# Mutating a nanobody against the flagellar brake protein YcgR

The target was the flagellar brake protein YcgR from Thauera aminoaromatica.

Target sequence: MAELSTPSPASPAPLDGGRGDELEKFTLRGARQILQLLQDLITHRGLITAHTGGGHSFMTAVLKVDEERGRVVLDPSPDPQANRRALAAPRLTCVTQLDGIRIQFPLVGLGEGQDKGRPALFAPLPAEMLRLQRREFYRLQVPLAHELSCLLKAEDLARKPVEVSARVIDIGAGGVAVVVPTGAAEFVIGGTLPACRLALPDGEPIELDLEVRNLNRQTQRNGTEQLRVGLRFAALPRAADTRIQRYIFKTERALNAKARGGL

Starting nanobody, numbered sequentially along the chain: DVQLVESGGGLVQAGGSLRLSCAASGFTFSSYAMYWGRQAPGKGREWVSGISSGGGSTAYASSVKGRFTISRDNAKNTLYLQMNNLKPEDTALYYCAKQYWESGEFPYWGQGTQVTVSS

This is the structural model for those sequences.
Amino acid sequence: MAELSTPSPASPAPLDGGRGDELEKFTLRGARQILQLLQDLITHRGLITAHTGGGHSFMTAVLKVDEERGRVVLDPSPDPQANRRALAAPRLTCVTQLDGIRIQFPLVGLGEGQDKGRPALFAPLPAEMLRLQRREFYRLQVPLAHELSCLLKAEDLARKPVEVSARVIDIGAGGVAVVVPTGAAEFVIGGTLPACRLALPDGEPIELDLEVRNLNRQTQRNGTEQLRVGLRFAALPRAADTRIQRYIFKTERALNAKARGGL
Amino acid sequence: DVQLVESGGGLVQAGGSLRLSCAASGFTFSSYAMYWGRQAPGKGREWVSGISSGGGSTAYASSVKGRFTISRDNAKNTLYLQMNNLKPEDTALYYCAKQYWESGEFPYWGQGTQVTVSS
Repeated sequence: MAELSTPSPASPAPLDGGRGDELEKFTLRGARQILQLLQDLITHRGLITAHTGGGHSFMTAVLKVDEERGRVVLDPSPDPQANRRALAAPRLTCVTQLDGIRIQFPLVGLGEGQDKGRPALFAPLPAEMLRLQRREFYRLQVPLAHELSCLLKAEDLARKPVEVSARVIDIGAGGVAVVVPTGAAEFVIGGTLPACRLALPDGEPIELDLEVRNLNRQTQRNGTEQLRVGLRFAALPRAADTRIQRYIFKTERALNAKARGGL
Repeated sequence: DVQLVESGGGLVQAGGSLRLSCAASGFTFSSYAMYWGRQAPGKGREWVSGISSGGGSTAYASSVKGRFTISRDNAKNTLYLQMNNLKPEDTALYYCAKQYWESGEFPYWGQGTQVTVSS
């Protein structure tokens, strides 16, 4: 996917550990598969982060799929500037999750119009969608009430050691994702953070080494920009692995019980 | 427009050294992590090394760790790769890339500079 002003079509693969060809097996290109996945996003009312390039993004949702015209219909931003950036962008990179599975797809040819008398954004159906369905890498979305944190031992811009207490937003058997204020520390994909401390609700913090796997800018609902850091467990002692898996299982069971017993 | 121009490649004997440079323009260089990658003939692209925006954190592929050193000079908008003890398997087109903060996208690579290591 090309980004910014004179993009080259030559390099589609991300620098996610040099593993762009591994992502190919998770790429859906069949029209029926794409339509079904978009319908699933509509059914689950999934919020989508639409990246317009230059570090800008806005929140949207797929409102419907117009199969007859081959188009998706998107919710416009309440911020007119975000809509203008989206319409000017050569493509949107849309990112969301469905049942803990990361969904990513490009939209090109975005236009504005109306859907049943309401403002809407329109684009042709995407030619492909990425669905990262890896059962061994299931990621639990951590409830805010748990206030899970990870103390990161990193370096600042002056190459001095800093400790950053980062909120954990998801956790799986192989790693965590955390958020930190932009500029709190220096990160690089492939870098290691030794002797970090993961605080689970029960018991003492787990000391572990983490490897940076991805870096994403995120805008919170209140407009605050944060850096999402995807971290892999570099070497995880068996006892720590057991505690993490127990936390995930217990939390999933509690969340499922609320869903069945609640509204 | 983002521009990345690599230089410093050439022909070198095994065991020798080269220093690659990447001149950057069209963006605030000091705000971005930077990376080196390489592509050998008939093979896919391989991540080689990365350095954080301020230079406080570095990372290396296992195949080059201990032999290659990544560095940057933010005053000169230039990224470097010092390559020592070169081996024939290091023969590749080397190029630099700018970190993007959006997920899944690193579309800006330089044109590359050829490194050829003779046995």

All structures and outcomes here came from computation, and none from measurement.

## 1. S53H+Y100D

The predicted effect of S53H+Y100D was unfavorable for binding. In the binder's CDR2, S53 had hydrogen-bonded to target E186 through both backbone and side chain, while Y100 in CDR3 had only grazed target L215. The mutant could not be placed reliably. Histidine may have fitted poorly where a small hydroxyl met the carboxylate, but the two mutations were not separated. The starting design was kept.

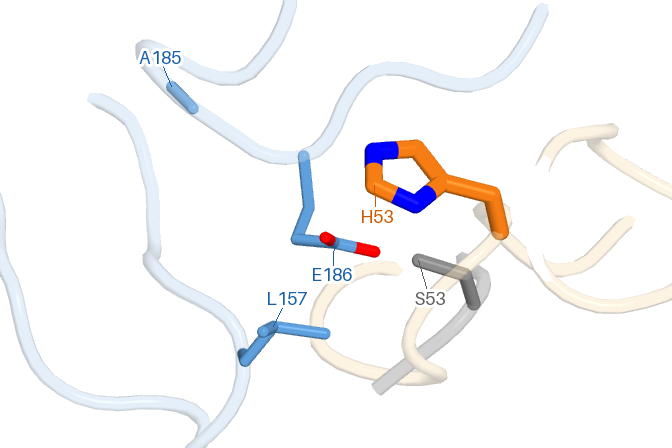
S53H near target L157, A185 and E186, with the old side chain in gray, the new one in orange and target residues in blue. Throughout, dashed lines are the polar contacts of just the one model drawn; the text goes by what most predictions agree on, which may be fewer bonds.

## 2. Q99E+Y100D

The Q99E+Y100D change was predicted to hurt binding. Q99, in CDR3, had lightly touched target I189 and L215, and the mutant had no dependable pose. Two adjacent carboxylates may have been costly to desolvate beside these hydrophobic residues. Neither mutation was retained.

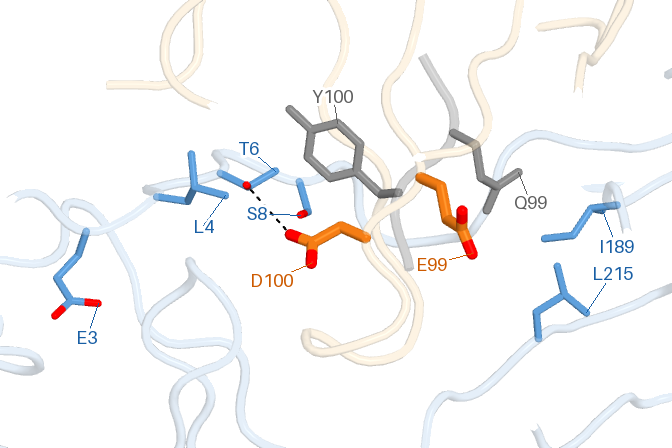
Q99E+Y100D, drawn with target residues including I189 and L215.

## 3. Q99S+Y100D

For the Q99S+Y100D variant, predicted binding stayed about the same. Its pose was uncertain, so the fate of the light contacts with target I189 and L215 was unknown. It differed from design 2 only at binder position 99, suggesting that a small neutral residue was better tolerated than glutamate next to D100. The starting design remained the best so far.

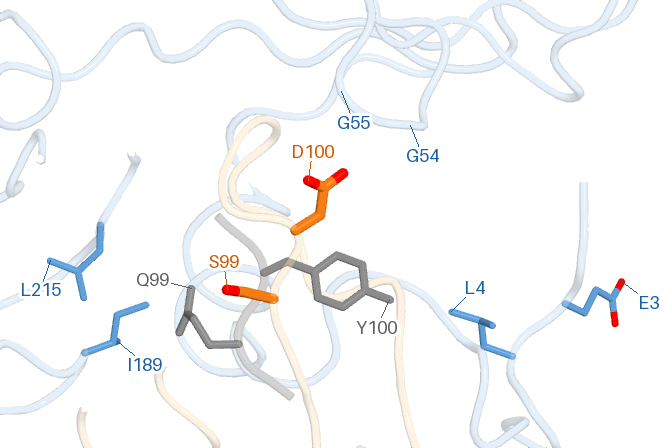
Q99S+Y100D, drawn with target residues including G54, G55, I189 and L215.

## 4. Y100D+S103V

With Y100D+S103V, the nanobody was expected to bind far better. D100 skimmed target L215, as the tyrosine had. Further along CDR3, the backbone hydrogen bond from S103 to target N216 gave way to faint contacts between V103 and target Q97, R102 and N216.

The pose shifted, and CDR2 closed around target E186: binder G55 and G56 gained backbone hydrogen bonds to it and S57 packed against it, although S53 lost its side-chain bond. Backbone NH groups suit a carboxylate, so the benefit may have been indirect. Both mutations were carried forward in the new best design so far.

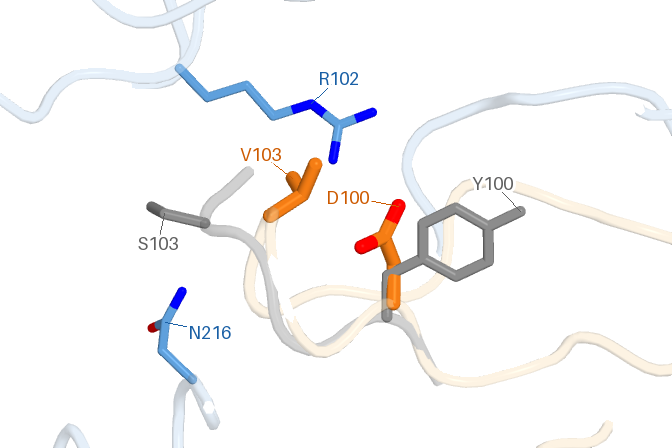
Y100D+S103V beside target R102 and N216, with the old binder laid onto the new pose.

## 5. S62D+V103S

S62D+V103S greatly weakened predicted binding relative to the best design so far, and was dropped. Framework position 62 had no lasting target contact with either side chain. Restoring serine at 103 left that position out of contact too. In the shifted pose, binder R45 packed against target P12, but CDR3 lost the backbone bonds from E102 to target N216 and from G104 to target L215, along with the salt bridge from E105 to target R134. This loosening of the loop plausibly explained the decline.

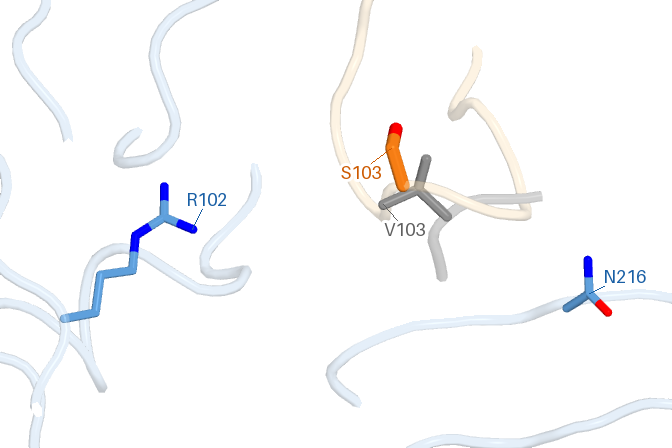
V103S beside target R102 and N216.

## 6. A59G+V103S

The computed effect of A59G+V103S was strongly unfavorable for binding. A59, in CDR2, had rested against target G190, whereas G59 only brushed target I189, G190 and G191. The binder took a different pose, with S103 loosely near target Q81 and R217. A methyl group can sit closely against glycine's exposed backbone, so its removal may have mattered, as may the loss of valine. The pair was discarded.

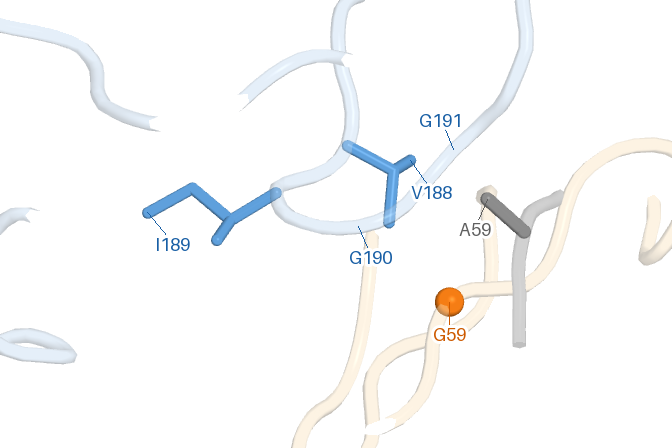
A59G beside target V188, I189, G190 and G191.

## 7. D100W+V103T+E105Q

The D100W+V103T+E105Q change was predicted to hurt binding severely. Binder E105 had formed salt bridges with target R102 and R134, which neutral glutamine could not reproduce, while D100 and V103 had made only glancing contacts. No reliable pose emerged, and the lost charge could not be separated from the added bulk at 100 or polarity at 103. Design 4 was kept.

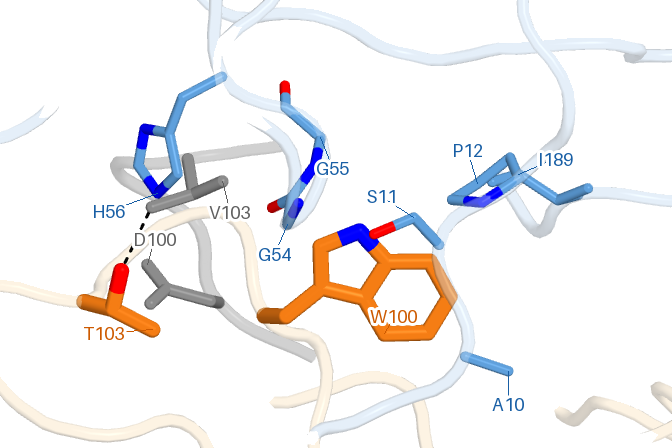
D100W+V103T with target residues including P12, H56 and I189, the old binder overlaid on the new pose.

## 8. G55S+V103S

For the G55S+V103S variant, modelled binding probably deteriorated. In CDR2, S55 preserved glycine's backbone bonds to target R159 and E186. Binder S103 recovered its backbone bond to target N216, and S57 gained packing with target F187. However, binder G104 again lost its bond to target L215, and E105 its salt bridge to target R134. The pair was not kept. The three reversions to S103 together hinted that valine suited the position better, though each included another mutation.

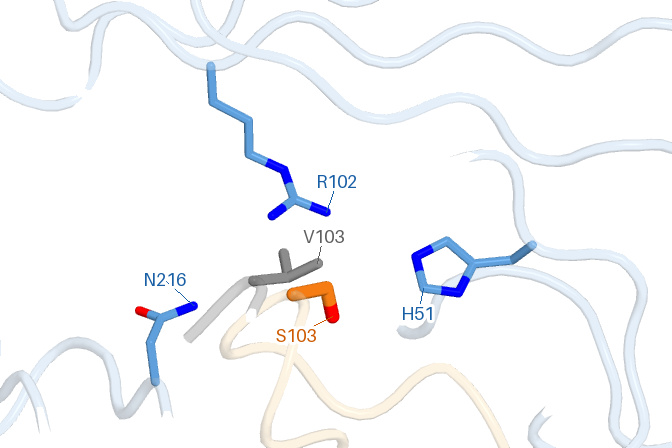
V103S near target H51, R102 and N216.

## 9. W101Y+V103W+E105D

With W101Y+V103W+E105D, the nanobody was predicted to bind better. Y101 did what tryptophan had done, packing against target L215, R217 and L227 and pairing backbones with R217. W103 replaced valine's faint contacts with packing against target V95, Q97 and R102. The shorter D105 lost glutamate's salt bridges and only just reached target R134 and I189.

As the pose shifted, binder Q99 traded its hydrogen bond to target L215 for packing. The broad indole at 103 may have outweighed the lost charge pairs, but it was not tested alone. This became the best design so far.

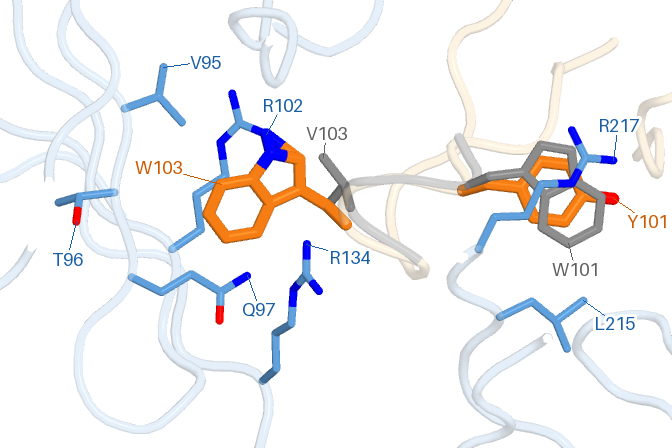
W101Y+V103W with target residues including V95, Q97, R102, L215 and R217, the old binder laid onto the new pose.

## 10. Q99T+D105T

Q99T+D105T sharply weakened computed binding relative to the best design so far, and was set aside. Q99 had packed against target L215, but T99 made no stable contact. In a different pose, T105 hydrogen-bonded to target R102 and packed against target Q104, evidently without compensating. The short, branched threonine at 99 may have been unable to reach as glutamine did, although serine there had been tolerated in design 3.

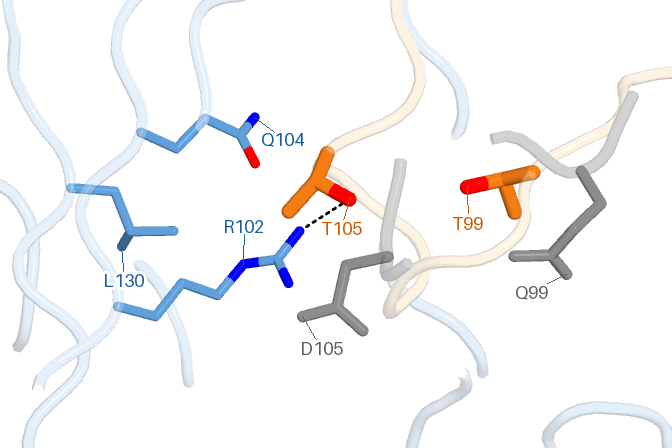
Q99T+D105T with target R102, Q104 and L130, the old binder superimposed on the new pose.

## 11. D100E+E102P+D105T

The predicted effect of D100E+E102P+D105T was very unfavorable for binding. Binder D100 and D105 had made only marginal contacts, but the backbone of E102 had hydrogen-bonded to target N216. Proline lacks an amide hydrogen and restricts the backbone, so it may have disrupted that stretch of CDR3. No trustworthy pose was available to check this, and design 9 was kept.

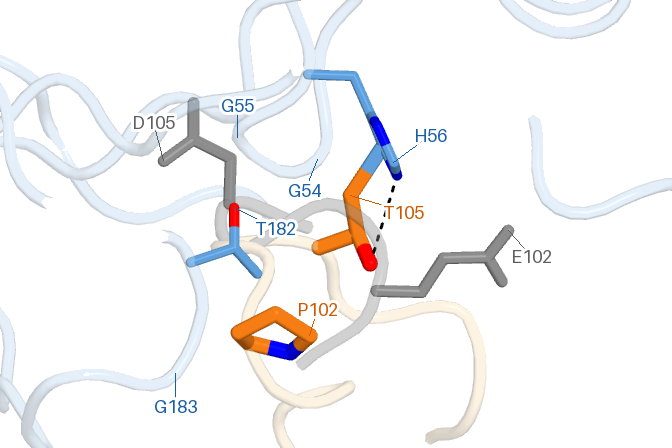
E102P+D105T with target G54, G55, H56, T182 and G183, the old binder overlaid on the new pose.

## 12. D105T+P107D

The D105T+P107D change was predicted to hurt binding greatly, and was rejected. Binder D105 had only grazed target R134 and I189, P107 had made no persistent contact, and the mutant could not be placed with confidence. The contacts therefore did not explain the loss, though a new charge at the base of CDR3 might have disturbed the loop.

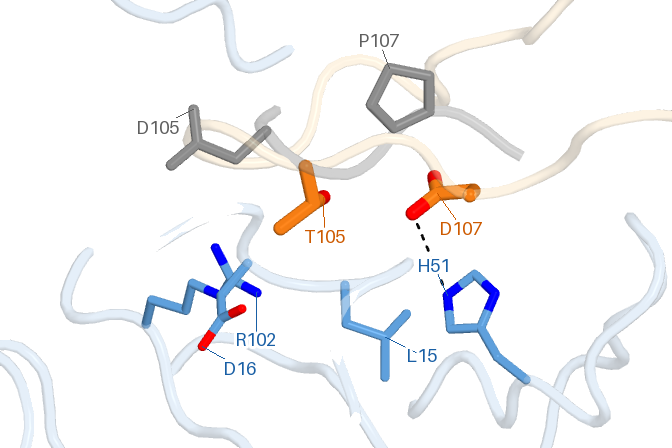
D105T+P107D with target L15, D16, H51 and R102, the old binder laid onto the new pose.

## 13. D105T+Y108I

For the D105T+Y108I variant, expected binding was essentially unchanged. T105 packed against target D16, and position 108, at the end of CDR3, still made no steady contact. The shifted pose added packing of binder W47 with target R19 and of Y101 with target N216, and restored the bond from Q99 to target L215. It cost the bond from binder G55 to target R159 and the packing of W103 with target Q97.

Since T105 was tolerated here, its companion mutations seemed the likelier causes of the losses in designs 10 to 12. Design 9 remained the best so far.

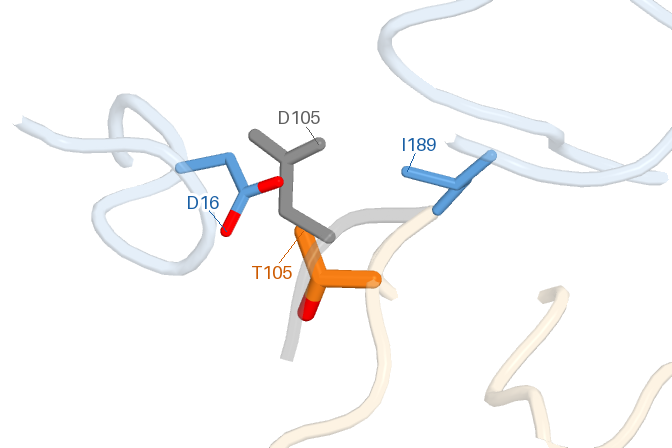
D105T with target D16 and I189, the old binder superimposed on the new pose.

## 14. E102D+D105Y+P107S

With E102D+D105Y+P107S, the nanobody was expected to bind better. D102 kept the backbone bond to target N216. Y105 packed against target R134, which aspartate had scarcely reached, and S107 came into light contact with target P14 and R102. The pose shifted, binder Q99 regained its bond to the backbone of target L215, and W103 exchanged target Q97 for L132.

An aromatic ring can lie along an arginine side chain, which may have favored Y105, though the credit belonged to the set. All three mutations were carried forward.

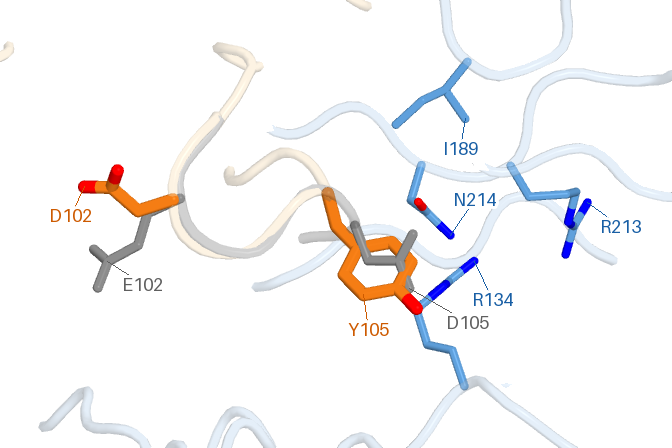
E102D+D105Y with target R134, I189, R213 and N214, the old binder overlaid on the new pose.

## 15. T58E

T58E left predicted binding about level with the best design so far. T58, in CDR2, had brushed target V188, while E58 packed against target R159 and formed a salt bridge with it in a shifted pose. The cost of desolvating and ordering two flexible charged side chains may have cancelled their attraction. The mutation was not adopted.

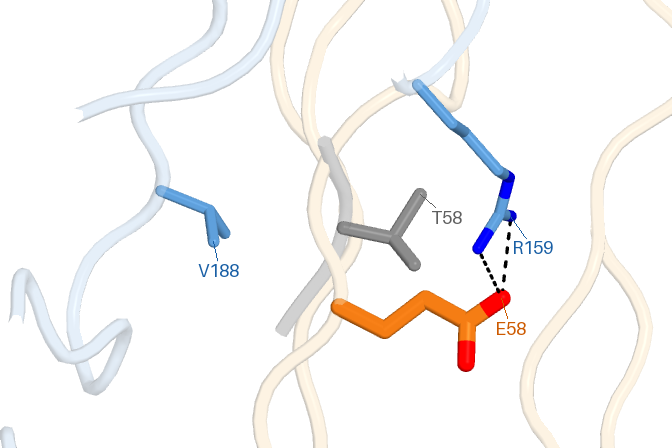
T58E beside target R159 and V188.

## The resulting design and what the target wants

Design 14 was the best overall, with a confidently modelled interface and far better predicted binding than the start. It carried Y100D+W101Y+E102D+S103W+E105Y+P107S, all in CDR3.

Final sequence: DVQLVESGGGLVQAGGSLRLSCAASGFTFSSYAMYWGRQAPGKGREWVSGISSGGGSTAYASSVKGRFTISRDNAKNTLYLQMNNLKPEDTALYYCAKQDYDWGYFSYWGQGTQVTVSS

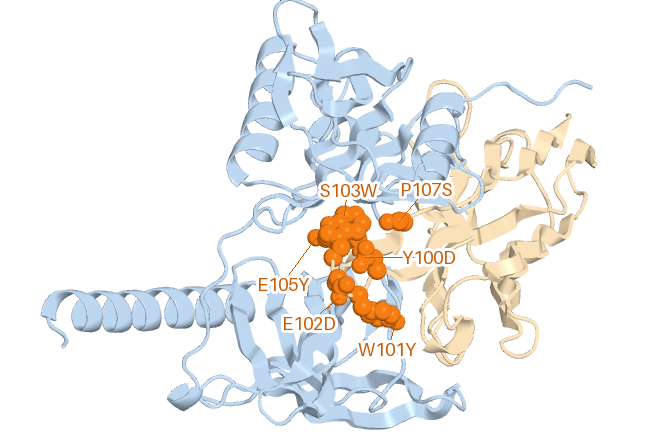
The final complex, with the target in pale blue, the binder in pale orange and side chains that differ from the start as orange spheres.

The predictions favored a CDR2 of small residues around target E186, with binder S52 and S57 packing against it and G54 to G56 supplying backbone hydrogen bonds. Aromatic Y35, W47 and F106, together with the small A59, covered target V188 to G190.

In CDR3, they favored backbone bonds from positions 101, 102 and 104 to the target strand L215 to R217, supported by glutamine at 99 and an aromatic ring at 101. The best combination also placed tryptophan at 103, against target P14, R102 and L132, and tyrosine at 105, against target R134.

The predictions argued against designs with histidine at binder position 53, glycine at 59, glutamate or threonine at 99, proline at 102, serine at 103 or aspartate at 107, and against D100W+V103T+E105Q, although none of these mutations was tested alone. An added salt bridge to target R159 brought no predicted gain.